The binder covers a mostly helical surface of an LTXXQ motif family protein from Flavobacteriaceae, where leucine, phenylalanine and methionine side chains lie among arginines and glutamates. All structures and binding outcomes here come from computation, not measurement.

Target: MKKLILLTCFLVLTAFANAQDKDRGERIKALKVAFITERLELSESEAQKFWPIYNTFEESYHKLRKQSYEKRKKENLESLSEEEAKTLLTEMSVIENQKHKLREQFTKDLLKAIPAKKIILLKATEDAFNKRMFEEYKKRRQKKEERP

Starting design, a 94-residue minibinder: WLEEIIDIIIEIAKNALMRSADDDDDDDDDDDDDDEELRRLLQELKALVKRLQRLRRRRGVKPDSKAYKDLRRAIRSLLRRIILILIRREAREE

Predicted starting complex, target first:
């Protein structure tokens, strides 16, 4: 009881600090949570099981994507030796295999929490959120460029 | 869980309205229209949430009742509109 209350207070304090008006990234994450929950019509029981699984997966997957990006950016691609290129290909292949295994575990965990139909729709829902963000960004840039 | 999403959305919307009041952003009239609609939608959302809470407290009202389902549908419709407005505002900040 006391440990759960302390954890809840800590999470609330952390959420409050993250909701400060200069933390745009946290606001976008919260909007994504709301958008996905609404679009998938997650029940209360489903959402309580879904979001810890999704957040754990997203965090792990983000780290793998970042590793892949850093390896490519660190290397001077045009000046790689053949041996360096083979090494990079192997390292990228390892990361892709890790991503695949992470997606398999994610699907396995989600099947315990929500219907398979909603799991299928998750990718399309994520894409819809990203598309709306991009389209609204593009509209604003087009307006600025059309100014004299 | 729906209530938790509502609380998150209200917090984000309050933050957006507070930032618009403090920011020197006077070259986009679409934002002013969004702010007024957002305030209106937030007031309506809060009223529907109170109705939902009262309905949940009444004995004999089942989760499958027409009144409960209609109220949840109205709340979801408001949330969709609010979420879209907030997406537009966050996208403008690069």
């Amino acid at each position: 009881m006391k440990k759960l209350i302390l954890l809840t207070c800590f999470l609330v304090l952390t959420a409050f600090a993250n909701a400060q008006d200069k933390d745009r990234g946290e606001r976008i994450k919260a909007l994504k949570v709301a958008f996905i929950t609404e679009r998938l019509e997650l029940s209360e029981s489903e959402a309580q099981k879904f979001w810890p699984i999704y957040n754990t997966f997203e965090e792990s997957y983000h780290k793998l994507r970042k590793q892949s990006y850093e390896k490519r950016k660190k290397e001077n691609l045009e000046s790689l030796s053949e041996e360096e290129a083979k090494t990079l290909l192997t390292e990228m292949s390892v990361i892709e295999n890790q991503k695949h295994k992470l997606r398999e575990q994610f699907t396995k965990d989600l099947l315990k929490a929500i219907p398979a139909k909603k799991i299928i729709l998750l990718k399309a829902t994520e894409d819809a959120f990203n598309k709306r963000m991009f389209e609204e960004y593009k509209k604003r840039r087009q307006k600025k460029e059309e100014r004299p | 869980w729906l209530e938790e999403i509502i609380d998150i959305i209200i917090e984000i919307a309050k933050n957006a309205l507070m930032r618009s009041a403090d920011d020197d952003d006077d070259d986009d009239d679409d934002d002013d229209d969004d702010d007024e609609e957002l305030r209106r939608l937030l007031q309506e959302l809060k009223a529907l949430v109170k109705r939902l809470q009262r309905l949940r407290r009444r004995r004999g009202v089942k989760p499958d009742s027409k009144a409960y389902k209609d109220l949840r549908r109205a709340i979801r419709s408001l949330l969709r509109r609010i979420i879209l407005i907030l997406i537009r505002r966050e996208a403008r900040e690069e």

Each round makes replacements in the reference, the best design so far, which is initially the starting design.

Problem. In the binder's third helix, Ile87 rests against the target's Phe35, Phe129, Arg132 and Met133, and Arg92 lies near the like-charged target Arg140. Up, down or flat: predicted binding after I87Q/R92E?

Solution. Down, so the reference stands. The complex can no longer be modelled with confidence. Polar glutamine probably suits this greasy patch poorly, though the two replacements cannot be separated.

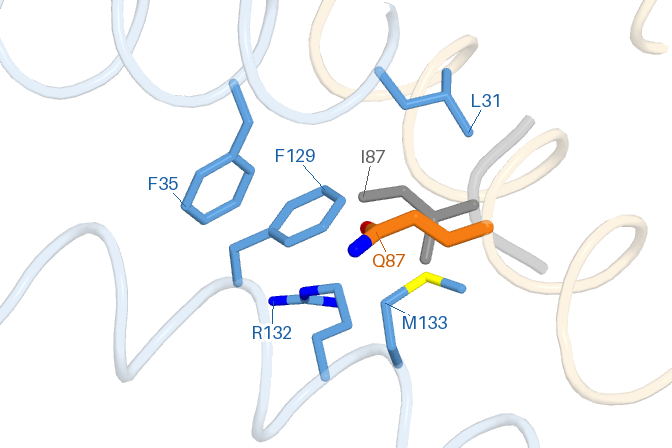
I87Q beside target Leu31, Phe35, Phe129, Arg132 and Met133, with the old side chain gray, the new one orange and target residues blue. Dashes in these pictures mark polar contacts in a single prediction; the text follows the consensus of the predictions, so the two can differ.

Problem. Asp7, in the binder's first helix, makes no lasting contact with the target. Would you keep the D7R variant or drop it?

Solution. Either way; predicted binding hardly shifts, and the reference stays. Arg7 finds no partner either, which may be why reversing the charge matters so little.

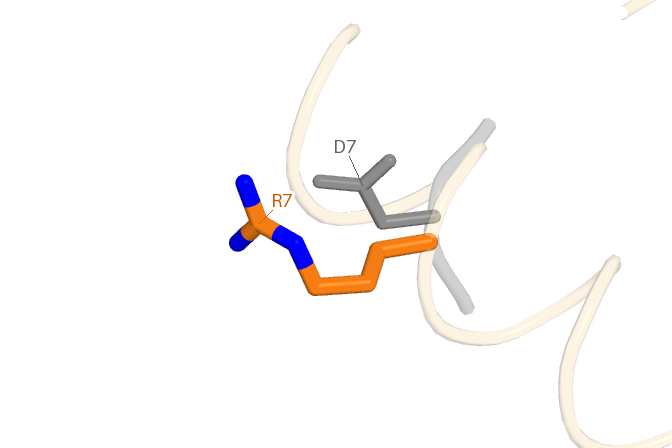
D7R, with no target residue near enough to draw.

Problem. The binder's loop residue Asp27 forms a salt bridge and a backbone hydrogen bond with target Arg147. Classify D27G as affinity-enhancing, affinity-reducing or neutral.

Solution. Predicted neutral, and not adopted. Glycine gives up the salt bridge but retains the backbone bond, suggesting that this charge pair contributes little.

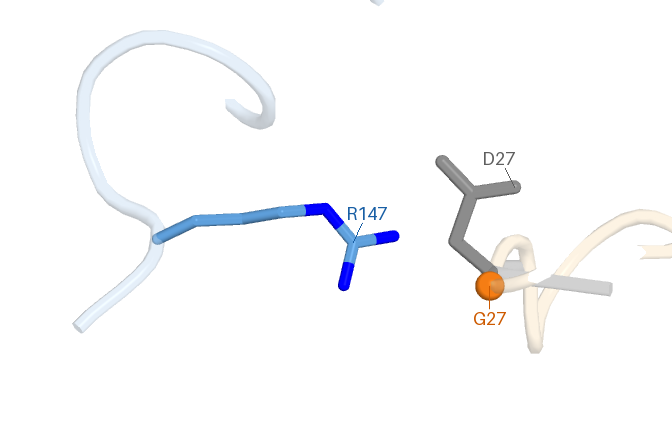
D27G and target Arg147.

Problem. Glu11, in the binder's first helix, has no regular partner, while Ile87 sits among the target's Phe35, Phe129, Arg132 and Met133. What is the expected binding outcome of E11A/I87A?

Solution. Probably diminished binding, leaving the reference unchanged. Ala87 reaches only target Phe129, Ala11 grazes target Phe16, and the binder settles differently. Alanine is likely too small to fill the space at 87, although that replacement is not tested alone.

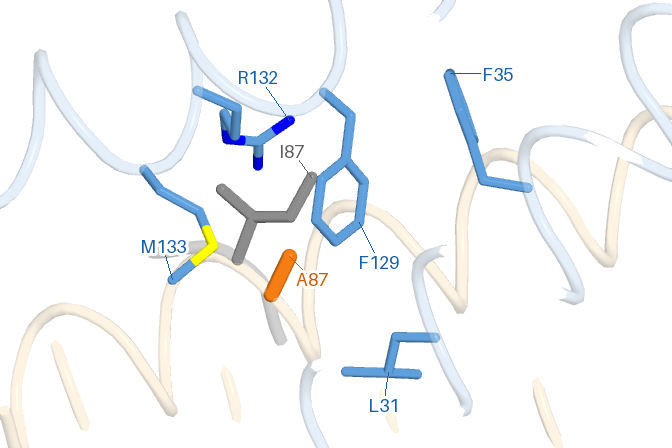
I87A with target Leu31, Phe35, Phe129, Arg132 and Met133.

Problem. The binder's third helix forms salt bridges from Arg76 to target Glu38 and from Glu93 to target Arg27. Does R76K/E93K disrupt association?

Solution. Yes, association is predicted to suffer, and the pair is discarded. Lys76 switches to target Glu41. Lys93 makes a backbone hydrogen bond with target Arg24 but brings positive charge close to Arg27. That repulsion, the departure from Glu38, or both could be responsible.

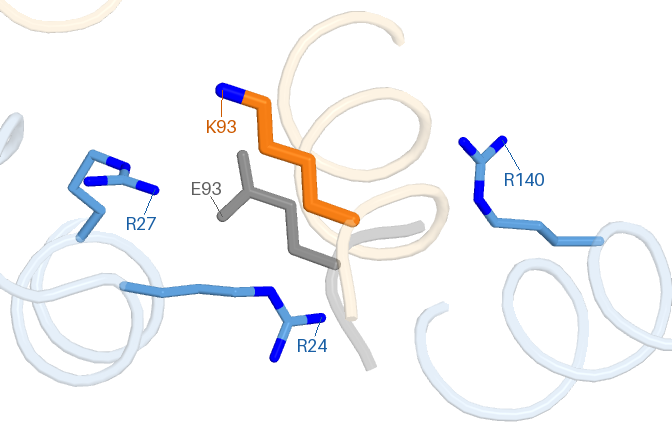
E93K with target Arg24, Arg27 and Arg140.

Problem. Ile5, in the binder's first helix, touches target Ala34 and Thr37, while Arg76 leans on target Glu38 and pairs with its charge. Up, down or flat: predicted binding after I5R/R76H?

Solution. Up, and this becomes the reference. Arg5 stays against Ala34, His76 hydrogen-bonds to Glu38, and the binder's Leu79 now meets Glu38 too. The shorter histidine may allow a closer fit there, but neither replacement can claim the gain alone.

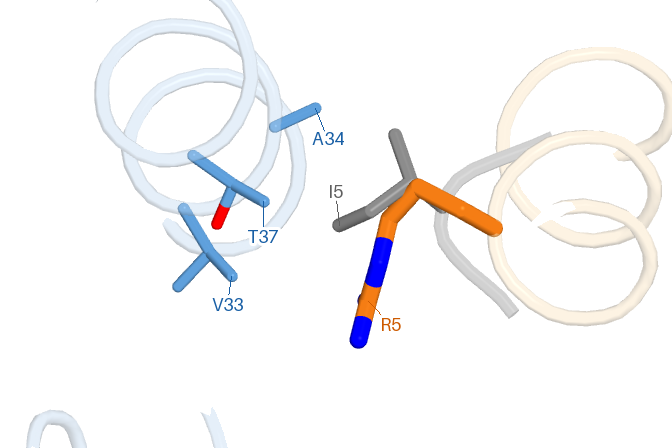
I5R with target Val33, Ala34 and Thr37.

Problem. Binder Ile87 now contacts target Leu31 as well as Phe35, Phe129, Arg132 and Met133. One turn along, Glu90 forms salt bridges with target Arg24 and Arg27 and touches Ile28. Would you keep I87V/E90F or drop it?

Solution. Drop it; predicted binding falls sharply, and no reliable bound arrangement emerges. Valine offers the hydrophobic patch less bulk, and phenylalanine cannot pair with arginines as a carboxylate does. Either change could be to blame.

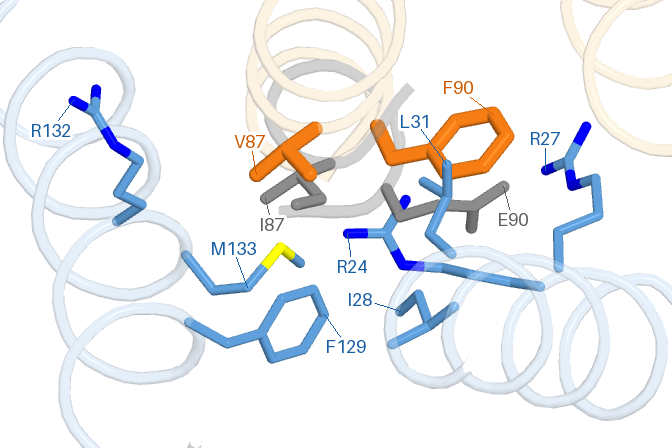
I87V/E90F with target Arg24, Arg27, Leu31, Phe129 and Met133.

Problem. Binder Glu90 pairs with target Arg24 and Arg27, which Glu93 now only brushes. Classify E90S/E93L as affinity-enhancing, affinity-reducing or neutral.

Solution. Predicted to be strongly affinity-reducing, so the reference holds. Ser90 retains only a backbone hydrogen bond with Arg24, and Leu93 lies against target Tyr137 and Arg141. Removing two acids probably leaves the Arg24 and Arg27 region short of countercharge.

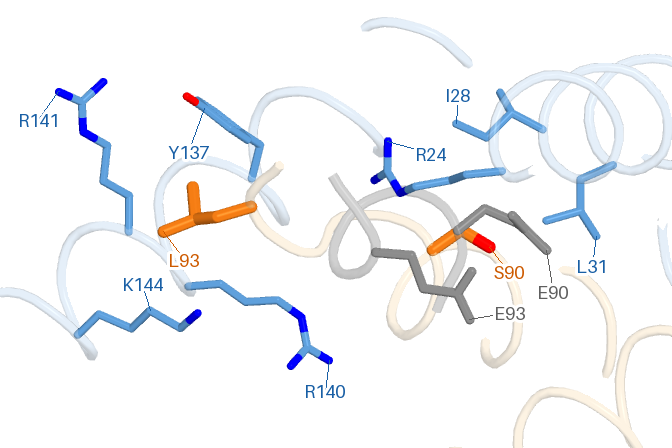
E90S/E93L with target Arg24, Ile28, Tyr137 and Arg141.

Problem. Leu86, in the binder's third helix, lies against target Leu31. What is the expected binding outcome of L86G?

Solution. Probably diminished binding, and the variant is set aside. Gly86 scarcely reaches Leu31 or target Phe16. The binder moves, and its Ile12 also loses Leu31. This lone replacement shows that leucine matters here, presumably because glycine both removes hydrophobic contact and loosens a helix.

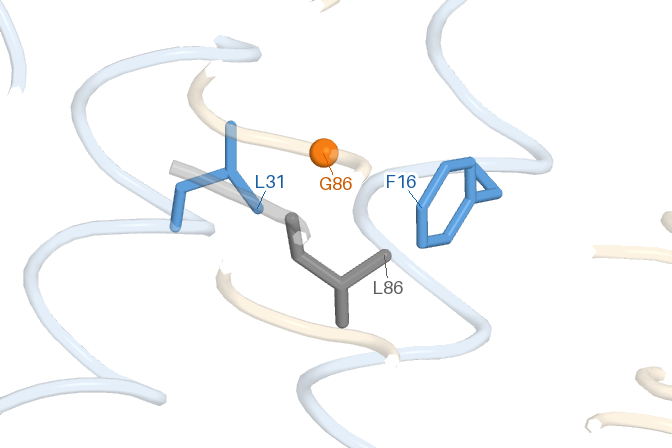
L86G with target Phe16 and Leu31.

Problem. Arg19, in the binder's first helix, sits near the like-charged target Arg27, and Asp30, in the second, pairs with target Lys143. Does R19A/D30E disrupt association?

Solution. No, predicted association is essentially unaffected, and the reference stays. Ala19 has no persistent contact, and Glu30 preserves the salt bridge. Removing the apparent repulsion brings no evident benefit in this pairing.

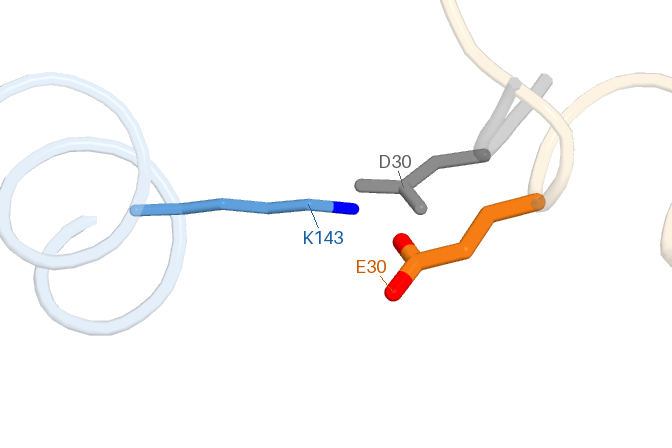
D30E and target Lys143.

Problem. In the reference, binder Arg92 makes only glancing contact with target Glu136 and Arg140. Up, down or flat: predicted binding after R92A?

Solution. Up, giving a new reference. Ala92 nestles against Arg140. A small, helix-friendly residue plausibly fits better than a long positive one beside a target arginine. R92E also removed the positive charge, but I87Q may have masked any benefit.

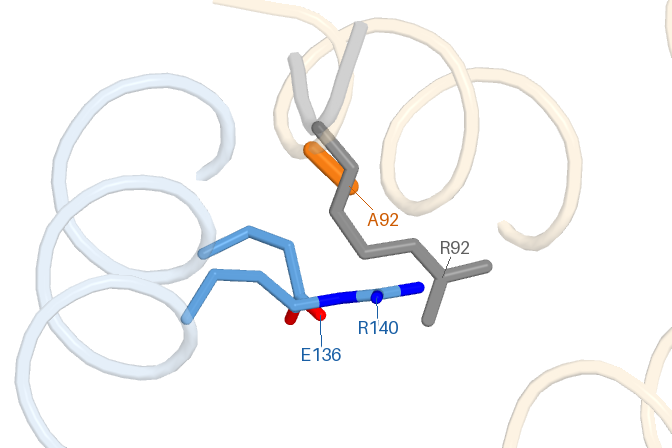
R92A with target Glu136 and Arg140.

Problem. Binder Asp7 still has no partner, and the terminal Glu94 just skims target Arg24. Would you keep D7R/E94Q or drop it?

Solution. Keep it; predicted binding improves, and it becomes the reference. Arg7 stays clear of the target and Gln94 still skims Arg24, so their contacts do not explain the gain. Elsewhere, binder Trp1 gains a hydrogen bond to the backbone of target Leu42 and binder Ile83 reaches target Glu38, while other contacts lapse. D7R alone was neutral in an earlier design, which points tentatively to E94Q or the combination.

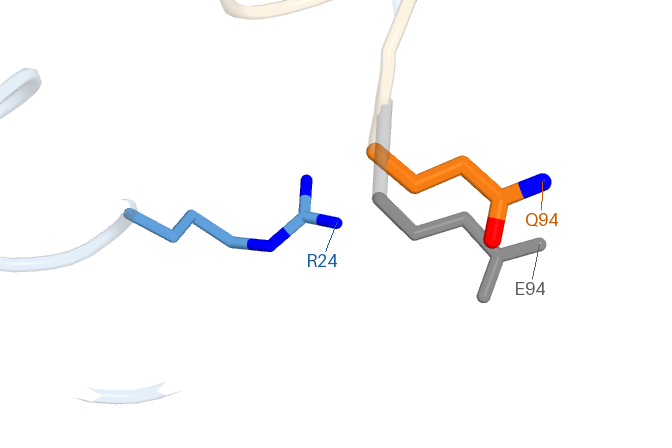
E94Q and target Arg24.

Problem. Binder His76 hydrogen-bonds to target Glu38, while the adjacent Ser77 has no consistent contact. Classify H76R/S77I as affinity-enhancing, affinity-reducing or neutral.

Solution. Affinity-reducing in the prediction, and by a wide margin; the reference is retained. Arg76 restores its salt bridge and Ile77 finds no partner, but binder Leu79 loses Glu38. This mirrors the I5R/R76H round and hints that fit matters more than charge at 76, though isoleucine at 77 may carry its own cost.

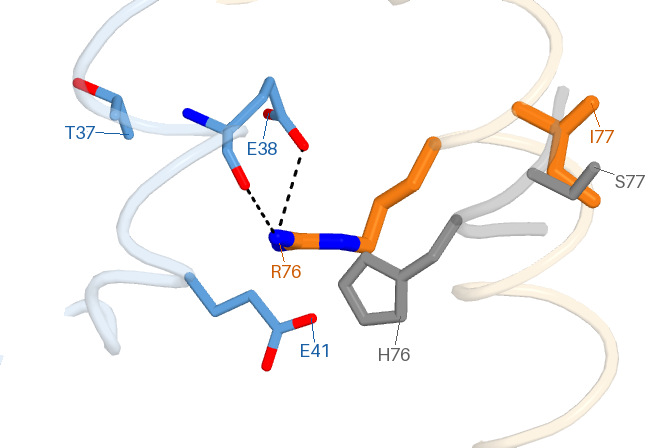
H76R/S77I with target Thr37, Glu38 and Glu41.

Problem. Binder Asp30 currently has no stable partner, and Ile83, in the third helix, covers target Ala34, Phe35 and Glu38. What is the expected binding outcome of D30E/I83L?

Solution. Probably unchanged binding, so neither is carried forward. Leu83 covers the same residues, as suits a hydrophobic side chain of equal size. Glu30 pairs with target Lys139 and Lys143 without a net gain, perhaps because exposed salt bridges compete with water.

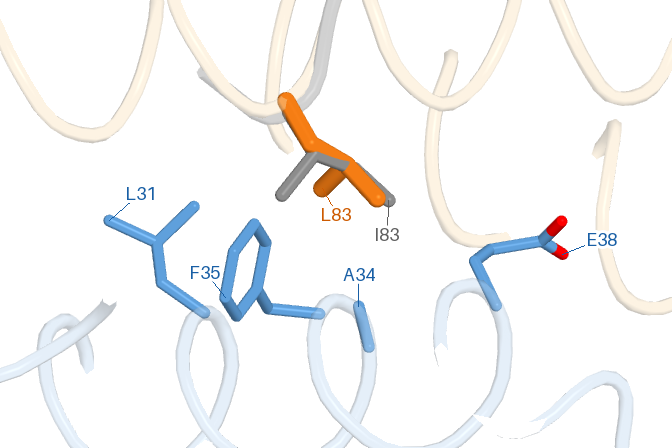
I83L with target Leu31, Ala34, Phe35 and Glu38, the old binder overlaid on the new pose.

Problem. In the binder's third helix, Leu84 touches target Phe35 and Arg132, and Ala91 touches target Met133 and Glu136. Does L84E/A91V disrupt association?

Solution. Yes, severely, according to the prediction, and the reference stands. Glu84 forms a salt bridge with Arg132 but abandons Phe35, while Val91 adds contact with target Tyr137. The charge pair may not repay the lost hydrophobic contact, or branched valine may sit poorly in the helix.

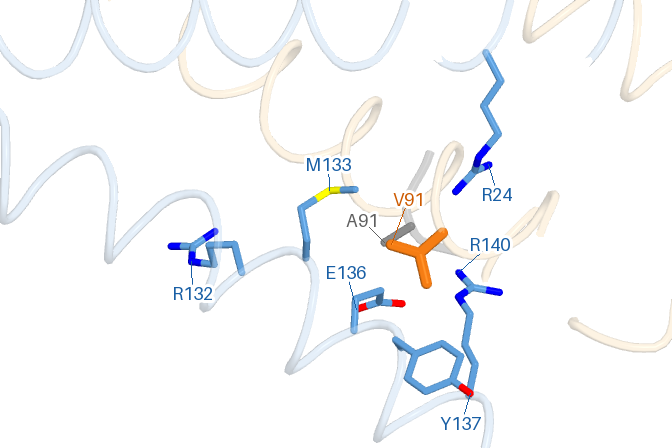
A91V with target Arg132, Met133, Glu136 and Tyr137.

The best design carries I5R/D7R/R76H/R92A/E94Q. It is predicted to bind far better than the start, with a confidently modelled interface.

Final design: WLEERIRIIIEIAKNALMRSADDDDDDDDDDDDDDEELRRLLQELKALVKRLQRLRRRRGVKPDSKAYKDLRRAIHSLLRRIILILIRREAAEQ

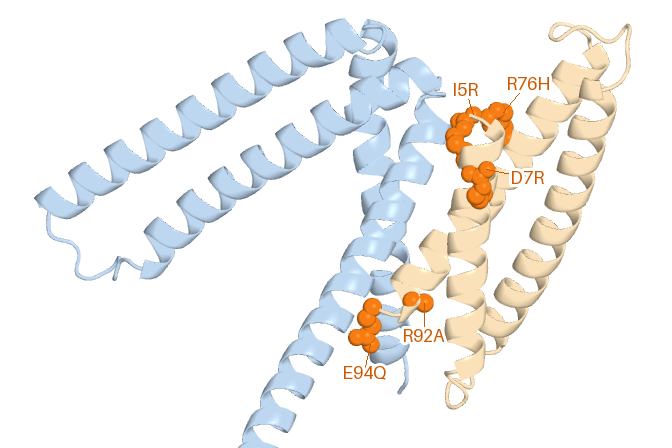
The final complex, with the target pale blue, the binder pale orange and the side chains that differ from the start as orange spheres.

For this target, the predictions favor a helix that lays sizeable hydrophobic side chains across Leu31, Phe35, Phe129 and Met133. On the binder, that means Leu84, Leu86 and Ile87, with isoleucine or leucine at 83. Every variant that shrinks one of these or makes it polar fares worse, although only Leu86 is tested alone.

Around that core, the predictions favor binder Glu90 and Glu93 facing target Arg24 and Arg27, and alanine at binder positions 91 and 92 near target Glu136. At target Glu38, they favor the binder's His76 together with Leu79 and Arg5, which forms a salt bridge there in the final model. Binder Trp1 lies against target Thr37, Glu44 and Ala47, but is never varied.

The changes to avoid appear to be thinning the hydrophobic core, removing or reversing the acids near target Arg27, and trading close packing for a salt bridge. Charge pairs from binder positions 27 and 30 make little predicted difference.